# Mutating a nanobody against an Agaricomycotina RRM domain-containing protein

Target, an RRM domain-containing protein from Agaricomycotina: MSFTQPNATLYVHNLNDKVKKEELRTQLYALFTTYGRVVDIVAMKGPRMRGQAFLVFADLAGATAALRACEGIVFYDKPMVRRRLMEFR

Starting nanobody, numbered sequentially along the chain: EVQLQASGGGFVQPGGSLRLSCAASGAIFGVISVGWFRQAPGKEREFVSAINWISSRIHYYADSVKGRFTISRDNSKNTVYLQMNSLRAEDTATYYCAWRTITDSPTEVEYWGQGTQVTVSS

Computed backbone of the complex, before any changes:
Amino acid sequence: MSFTQPNATLYVHNLNDKVKKEELRTQLYALFTTYGRVVDIVAMKGPRMRGQAFLVFADLAGATAALRACEGIVFYDKPMVRRRLMEFR
Amino acid sequence: EVQLQASGGGFVQPGGSLRLSCAASGAIFGVISVGWFRQAPGKEREFVSAINWISSRIHYYADSVKGRFTISRDNSKNTVYLQMNSLRAEDTATYYCAWRTITDSPTEVEYWGQGTQVTVSS
């Protein structure tokens, strides 16, 4: 039984945690906006959530395009790892 | 380990109201979505309502409960509520809450509460 559906949010991790949050948000926006409309970029706080962010797209098509196009891309000297989240619906 | 406590069920007459609570305890790194589900005897478990946690407060409702039930959350307590108004006999069921979370590994993990009984009867 499945009550989950794809979310238009990508979870991104393995980001360079030496980059300031403001710069990270700006450069993540610049990169991902080429695949679809980016509504928000949420950086997680706390020591265990460093190098992580949520990329919220306006629709599933943009999130899917970004997921496929950015596989293995090097971002600030680290290979970016990302995946699409599932939500209850 | 995350543990969920669902509470607030009981016996109520048709037209009455109940408020369910689902409190999460333990270390939570990230919450994706929280939902309420129900299962009546002899029926399959069904979706009732859900809330997106990350950026926007997107609320989902099954057609059968729209306009009568309201999902909400209290971020300071890691608690989600289901306000159930205008209750009907067909709302009689065990109500379960579930949390979808993400870990730093990363892994999506789904936790389920034990359920709370709602009985709507004359």
């Amino acid at each position: 039984m499945s009550f989950t559906q794809p979310n238009a949010t990508l979870y991104v991790h393995n980001l360079n945690d030496k980059v300031k949050k403001e710069e990270l948000r700006t450069q993540l926006y610049a990169l991902f906006t080429t695949y679809g409309r980016v509504v928000d970029i949420v950086a997680m706080k706390g020591p265990r959530m460093r190098g992580q962010a949520f990329l919220v797209f306006a629709d599933l098509a943009g999130a899917t395009a970004a997921l496929r196009a950015c596989e293995g891309i090097v971002f600030y000297d680290k290979p970016m790892v990302r995946r699409r989240l599932m939500e209850f619906r | 380990e995350v543990q969920l406590q669902a509470s607030g069920g009981g016996f109520v007459q048709p037209g009455g109201s109940l408020r369910l609570s689902c409190a999460a305890s333990g270390a939570i790194f990230g919450v994706i979505s929280v939902g309420w589900f129900r299962q009546a005897p002899g029926k399959e478990r069904e979706f009732v309502s859900a809330i997106n946690w990350i950026s926007s407060r997107i609320h989902y409702y099954a057609d059968s409960v729209k306009g009568r039930f309201t999902i909400s959350r209290d971020n300071s307590k890691n608690t989600v509520y289901l306000q159930m108004n205008s209750l009907r006999a067909e709302d009689t069921a065990t109500y379960y809450c579930a949390w979808r979370t993400i870990t730093d590994s990363p892994t999506e993990v789904e936790y389920w509460g034990q359920g709370t009984q709602v009985t709507v009867s004359s």

Every structure here, and every gain, loss or lack of change in binding, is computed rather than measured.

## Arg100Ile

What Arg100Ile does is reduce predicted binding relative to the parent sequence, meaning the best design so far. In CDR3, Arg100 packs against target Thr4, Met86, Glu87 and Phe88 and hydrogen-bonds to the Met86 backbone. The variant has no reliable pose, but isoleucine presumably lacks the reach and the polar tip for this role.

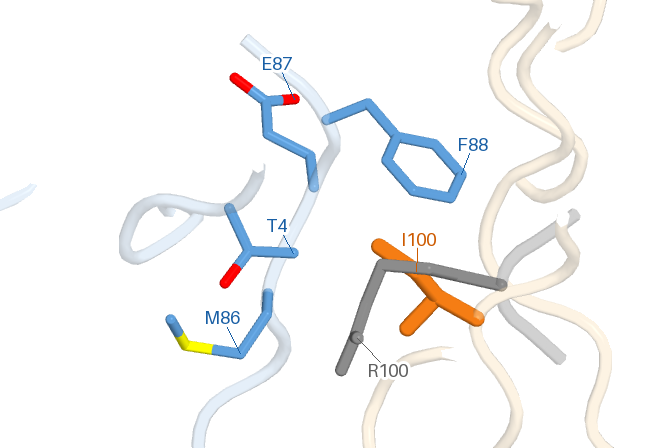
Arg100Ile beside target Thr4, Met86, Glu87 and Phe88, with the old side chain gray, the new one orange and target residues blue. These views use one predicted model apiece and draw its polar contacts as dashes; some don't hold up in repeat predictions, and the text doesn't count them.

## Phe29Trp

The predicted effect of Phe29Trp on binding is neutral. In CDR1, phenylalanine rests against target Arg48 and Met49, whereas tryptophan touches only Arg48. The larger ring brings no evident benefit, and Phe29 stays.

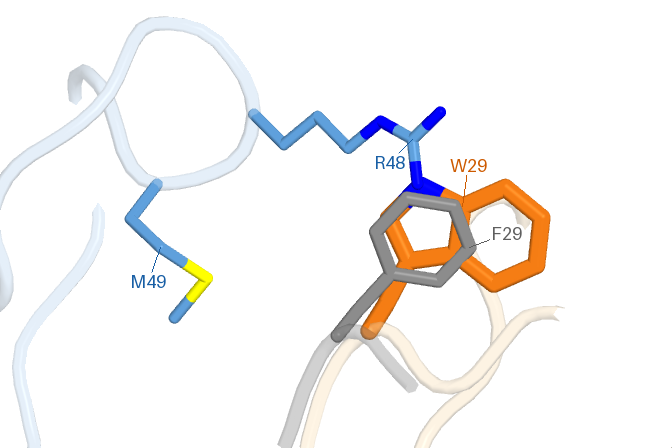
Phe29Trp with target Arg48 and Met49.

## Ile32Leu/Asp104Glu/Thr107Ile

Ile32Leu/Asp104Glu/Thr107Ile is expected to leave the binder about as potent as the parent sequence. Leu32 keeps target Leu85 and adds Phe54, while framework Trp112 gains target Phe3. However, Glu104 loses aspartate's salt bridge to target Arg48, and position 107 still only grazes target Arg83. Gains and losses may cancel, and none of the mutations is kept.

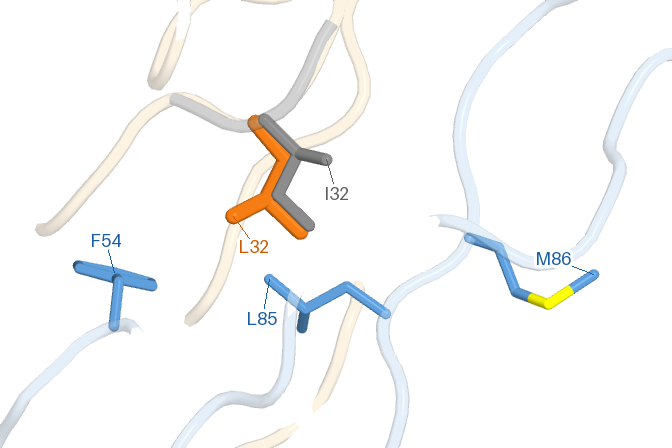
Ile32Leu with target Phe54, Leu85 and Met86.

## Pro106Tyr

Pro106Tyr boosts predicted binding. Tyrosine preserves this CDR3 position's packing on target Tyr11 and His13 and its backbone hydrogen bond to Arg83, and also reaches Gln52. Binder Ile54 picks up target Val42 as well. A broad ring with a polar tip plausibly suits this aromatic and polar patch. The variant becomes the parent sequence.

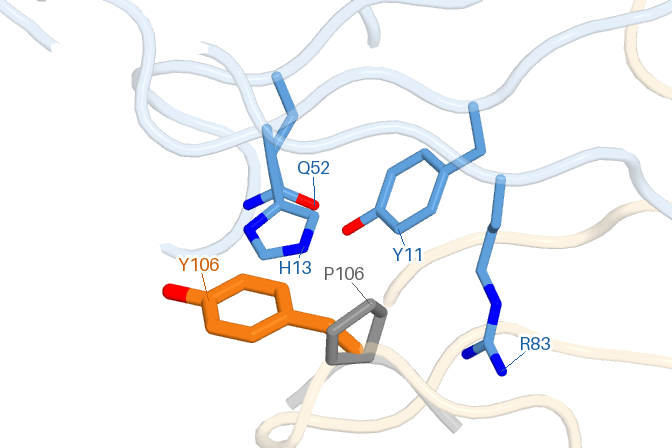
Pro106Tyr with target Tyr11, His13, Gln52 and Arg83.

## Ala27Glu/Phe29Leu/Ala98Ser

For Ala27Glu/Phe29Leu/Ala98Ser, the computed effect on binding is negligible. Glu27 forms a salt bridge with target Arg48, Leu29 still packs on that arginine, and Ser98 still meets target Phe88. Binder Ile54 loses target Val42. A new charge pair need not pay off, perhaps because both partners must shed water, and the parent sequence stands.

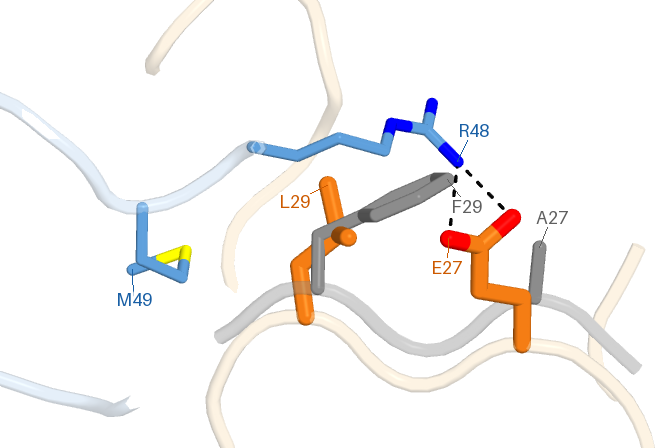
Phe29Leu and Ala27Glu with target Arg48 and Met49.

## Gly35Tyr/Ile54Thr

Gly35Tyr/Ile54Thr is predicted to make the binder far less potent than the parent sequence, and no dependable pose emerges. Gly35 lies at the edge of target Phe88, where a tyrosine may not fit. In CDR2, Ile54 packs on target Val42 and Phe54, a hydrophobic surface that threonine would probably cover less well. Either mutation could be responsible, and both are dropped.

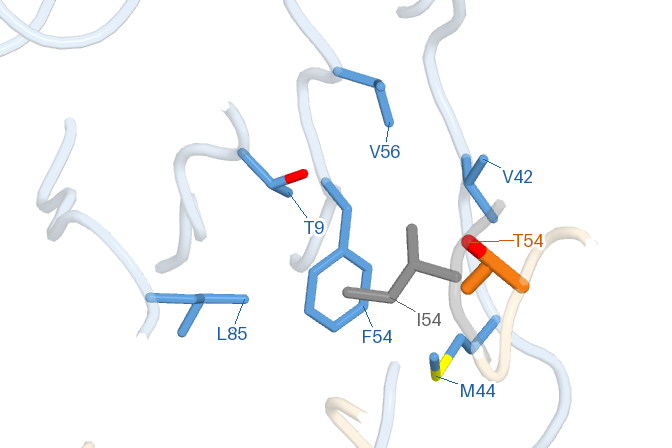
Ile54Thr, laid onto the earlier design's pose, near target Val42, Met44, Phe54 and Val56.

## Ser33Ala/Tyr106Phe

What Ser33Ala/Tyr106Phe does is weaken modelled binding. Ser33 packs on target Glu87 and hydrogen-bonds to the Phe88 backbone, while alanine merely packs on Phe88. Binder Asn52 and Arg100 also lose their hydrogen bonds to target Glu87 and Met86. Phe106 retains tyrosine's contacts, so suspicion falls on the serine hydroxyl, though neither mutation is isolated. Both are discarded.

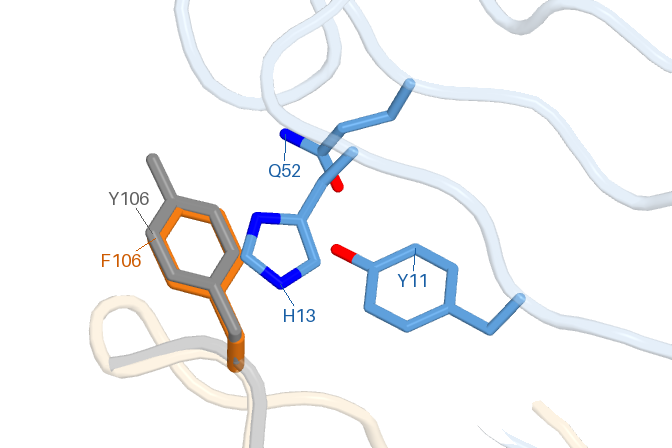
Tyr106Phe with target Tyr11, His13 and Gln52.

## Gly30Ala/Ser33Phe/Glu110Asp

The predicted effect of Gly30Ala/Ser33Phe/Glu110Asp is strongly unfavorable, with no trustworthy pose. In the parent sequence, Gly30 skims target Met44 and Met49, while Ser33 and Glu110 both contact target Phe88. Phe33 replaces a small hydrogen-bonding group with a bulky ring, and Asp110 has less reach. Crowding at position 33 is plausible but unproven, and the set is rejected.

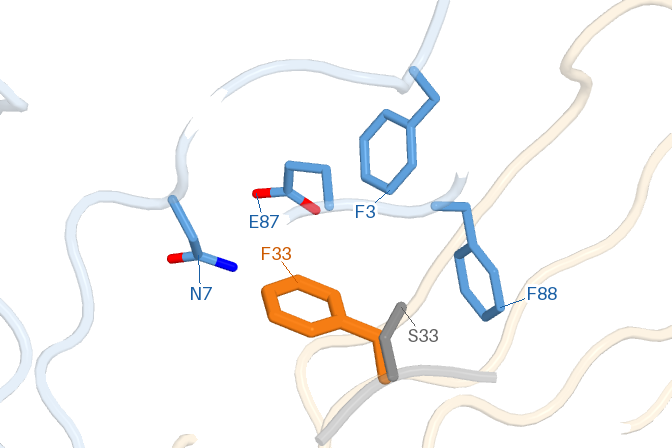
Ser33Phe with target Phe3, Asn7, Glu87 and Phe88.

## Phe29Trp/Ser105Gly

Phe29Trp/Ser105Gly is expected to render the binder more potent than the parent sequence. Trp29 now spreads beyond target Arg48 to Gly46, Pro47 and Met49. Ser105 has no stable contact, but Gly105 hydrogen-bonds through its backbone to target Tyr11 and Arg83.

Binder Ile32 gains target Phe54, Ile102 gains Leu85, and the Asp104 backbone bonds to Tyr11, although binder Tyr106 loses its packing. Glycine's flexibility may let CDR3 settle differently. Phe29Trp alone was neutral in an earlier background, which hints at the glycine or the combination. Both are carried forward.

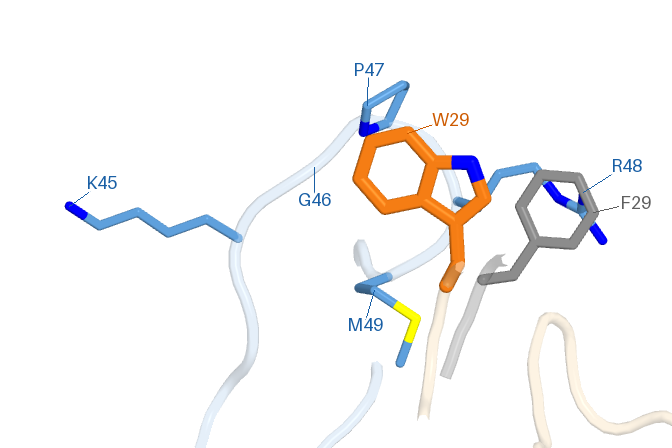
Phe29Trp with target Gly46, Pro47, Arg48 and Met49.

## Ile102Val

Ile102Val lowers predicted binding. Valine touches the same target residues, Tyr11, Phe54 and Leu85, and binder Glu108 even gains a salt bridge to target Arg83. These contacts do not explain the loss, though a side chain one carbon smaller may fill this hydrophobic site less completely. Ile102 stays.

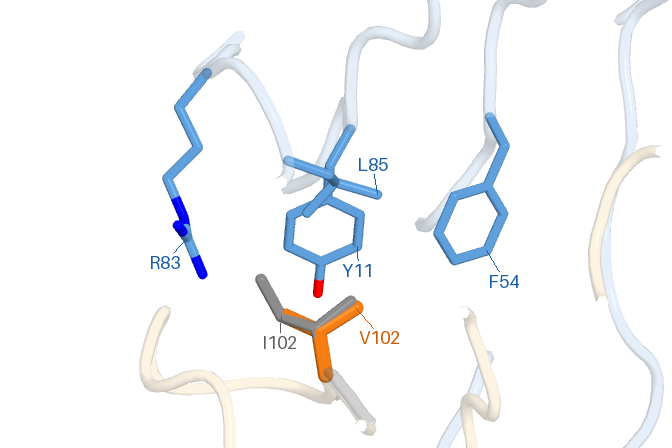
Ile102Val with target Tyr11, Phe54, Arg83 and Leu85.

## Glu108Gln

The computed effect of Glu108Gln on binding is unfavorable. Glutamine keeps this CDR3 position's packing on target Leu85 and Met86 and its hydrogen bond to the Met86 backbone, and adds one to the Arg84 backbone. The missing negative charge may matter near the target's arginines, even without a steady salt bridge in the parent sequence. Glu108 is retained.

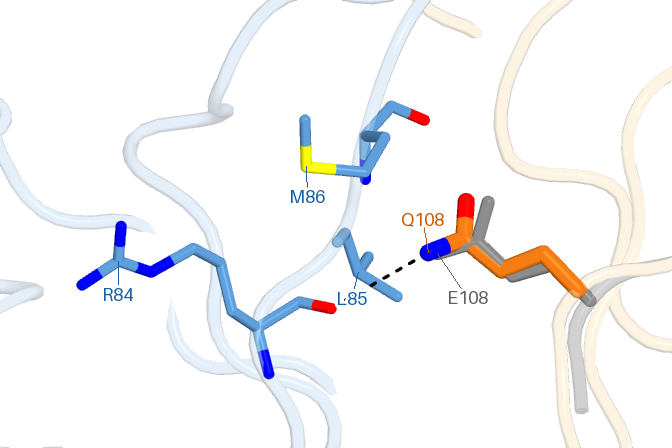
Glu108Gln with target Arg84, Leu85 and Met86.

## Ile102Met/Tyr106Asp

Ile102Met/Tyr106Asp is predicted to leave the binder much less potent than the parent sequence. Met102 holds target Tyr11 and Phe54 but loses Leu85. Asp106 hydrogen-bonds to target His13 and forms a salt bridge with Arg83, which Tyr106 only brushes in the parent's pose. Meanwhile, binder Trp29 loses target Gly46 and Pro47, and Ile32 loses Phe54. The new polar contacts apparently cannot replace the packing, and neither mutation is kept.

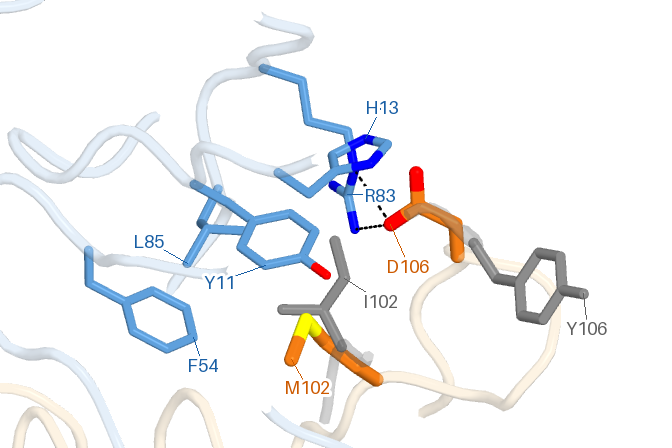
Ile102Met and Tyr106Asp with target Tyr11, His13, Phe54, Arg83 and Leu85.

## Gly35Pro/Ile54Phe/Glu108Asp

What Gly35Pro/Ile54Phe/Glu108Asp does is sharply reduce predicted binding, leaving no credible pose. Pro35 could distort the binder's backbone, a ring at binder position 54 could crowd target Val42 and Phe54, and Asp108 may fall short of the target Met86 backbone. These possibilities cannot be separated, and all the mutations are dropped.

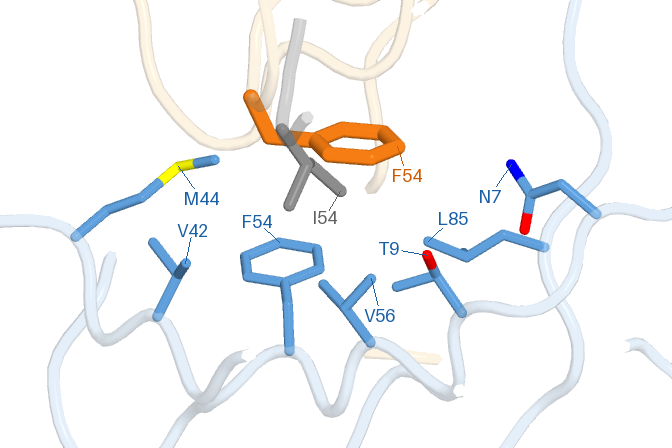
Ile54Phe, laid onto the earlier design's pose, near target Val42, Met44, Phe54 and Val56.

## Gly30Ala/Trp99Tyr/Asp104Glu

The modelled effect of Gly30Ala/Trp99Tyr/Asp104Glu on binding is favorable. Where glycine only skims the surface, Ala30 packs on target Met44, Met49 and Phe54. Tyr99, like tryptophan, hardly touches target Phe88. Glu104 gives up aspartate's salt bridge to target Arg48 and its backbone bonds to Tyr11 and Gln52.

Binder Trp29 trades target Gly46, Pro47 and Met49 for Gln52, and Arg100 gains packing on Met86 and Glu87. Alanine's methyl group in a hydrophobic niche is an appealing explanation, but it is never tested alone. The whole set enters the parent sequence.

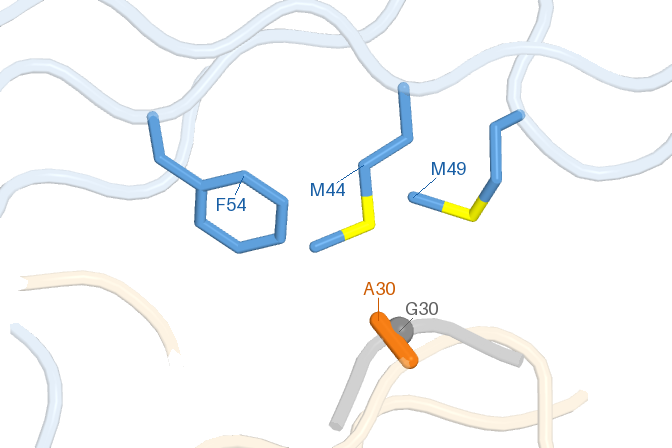
Gly30Ala with target Met44, Met49 and Phe54.

## Ile102Met/Tyr106Val

Ile102Met/Tyr106Val is expected to make the binder far less potent than the parent sequence, in which Tyr106 again packs on target Tyr11, His13 and Gln52. Val106 keeps Tyr11 and the backbone bond to Arg83, and packs on that arginine, but misses His13 and Gln52. Met102 and binder Ala30 both lose target Phe54, and Trp29 loses Gln52. Thinner packing probably contributes to the drop, and the pair is rejected.

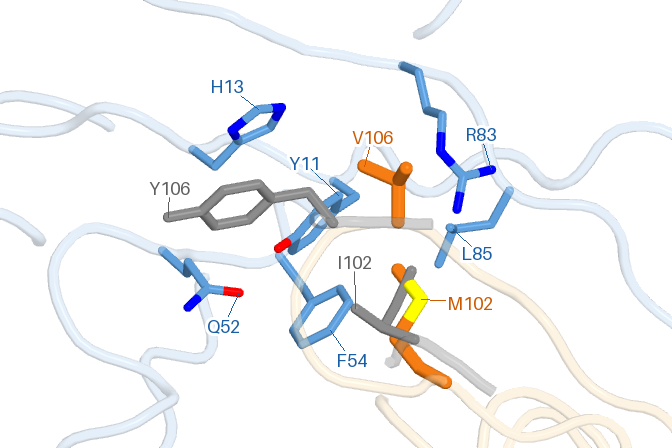
Tyr106Val and Ile102Met with target Tyr11, His13, Gln52, Phe54 and Arg83.

## Tyr106Pro

Tyr106Pro reduces predicted binding. Proline maintains the contacts with target Tyr11, His13 and Arg83 but cannot reach Gln52. This reversal mirrors the earlier gain and supports tyrosine in a second background, so Tyr106 stays.

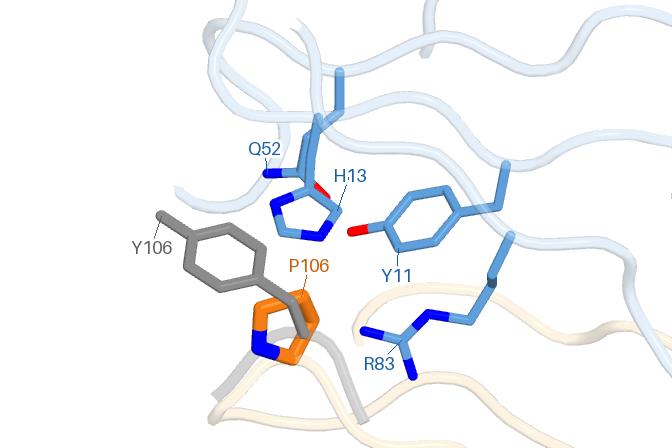
Tyr106Pro with target Tyr11, His13, Gln52 and Arg83.

## Asn52Ser/Tyr106Phe/Thr107Asp

The predicted effect of Asn52Ser/Tyr106Phe/Thr107Asp is unfavorable. In CDR2, Ser52 loses asparagine's hydrogen bond to target Glu87. Phe106 keeps tyrosine's contacts, and Asp107, like threonine, only grazes target Arg83. Both variants carrying Phe106 fare worse, so the tyrosine hydroxyl may matter, but each includes other changes. The parent sequence is unchanged.

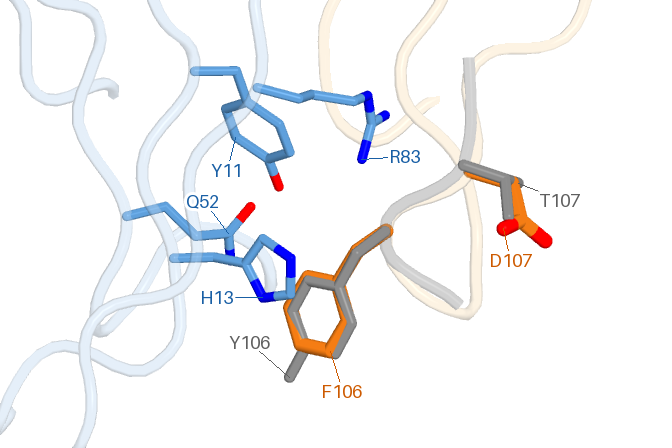
Tyr106Phe and Thr107Asp with target Tyr11, His13, Gln52 and Arg83.

## Asn52Ser

Asn52Ser is computed to leave the binder about as potent as the parent sequence. This time serine preserves the hydrogen bond to target Glu87, and binder Trp29 regains target Met49. The preceding loss therefore probably involves Phe106, Asp107 or the combination. Asn52 is retained.

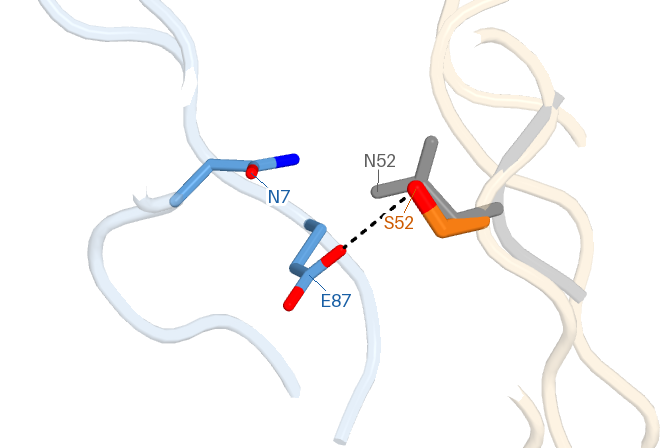
Asn52Ser with target Asn7 and Glu87.

## What the predictions favor against this target

The best design carries Phe29Trp/Gly30Ala/Trp99Tyr/Asp104Glu/Ser105Gly/Pro106Tyr. Its predicted binding is far better than that of the starting nanobody, with moderate confidence in the modelled interface.

Final sequence: EVQLQASGGGFVQPGGSLRLSCAASGAIWAVISVGWFRQAPGKEREFVSAINWISSRIHYYADSVKGRFTISRDNSKNTVYLQMNSLRAEDTATYYCAYRTITEGYTEVEYWGQGTQVTVSS

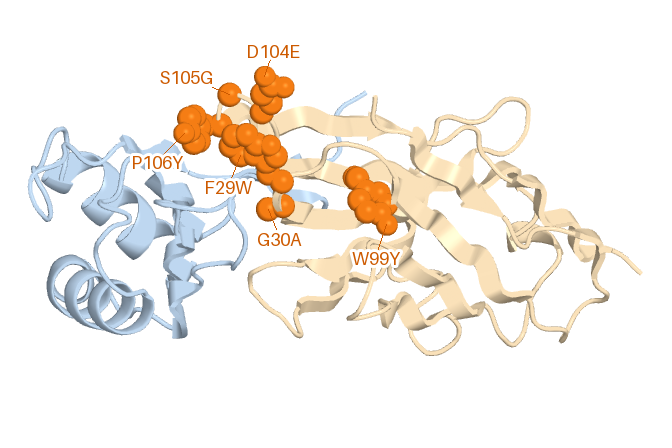
The final complex, with the target pale blue, the binder pale orange and side chains that differ from the start as orange spheres.

Along the target's C-terminal stretch, Leu85 to Arg89, the predictions favor hydrogen bonds surrounded by packing. They prefer a long arginine at binder position 100 and a charged glutamate at 108, both bonding to the target Met86 backbone, and probably a small serine at 33 for the Phe88 backbone. Binder Tyr60 and either asparagine or serine at 52 bond to target Glu87, while framework Phe37, Phe47 and Trp112 cover target Phe3.

On the target's sheet and neighboring loops, they favor well-fitted packing: isoleucine at binder position 102 against Tyr11 and Phe54, and tyrosine at 106 across Tyr11, His13 and Gln52. Binder Ile32 and Ile54 also cover target Phe54. Ala30 and a flexible Gly105 look useful, though each arrived with other mutations, and position 29 appears tolerant of different hydrophobic side chains.

The predictions argue against shortening binder residues 100, 102 or 106, or neutralizing Glu108. More tentatively, they discourage methionine at 102 and replacing Ser33, Gly35 or Ile54, changes seen only in combinations. Extra salt bridges to target Arg48 or Arg83 accompany no predicted gain, so they are a poor reason to sacrifice packing.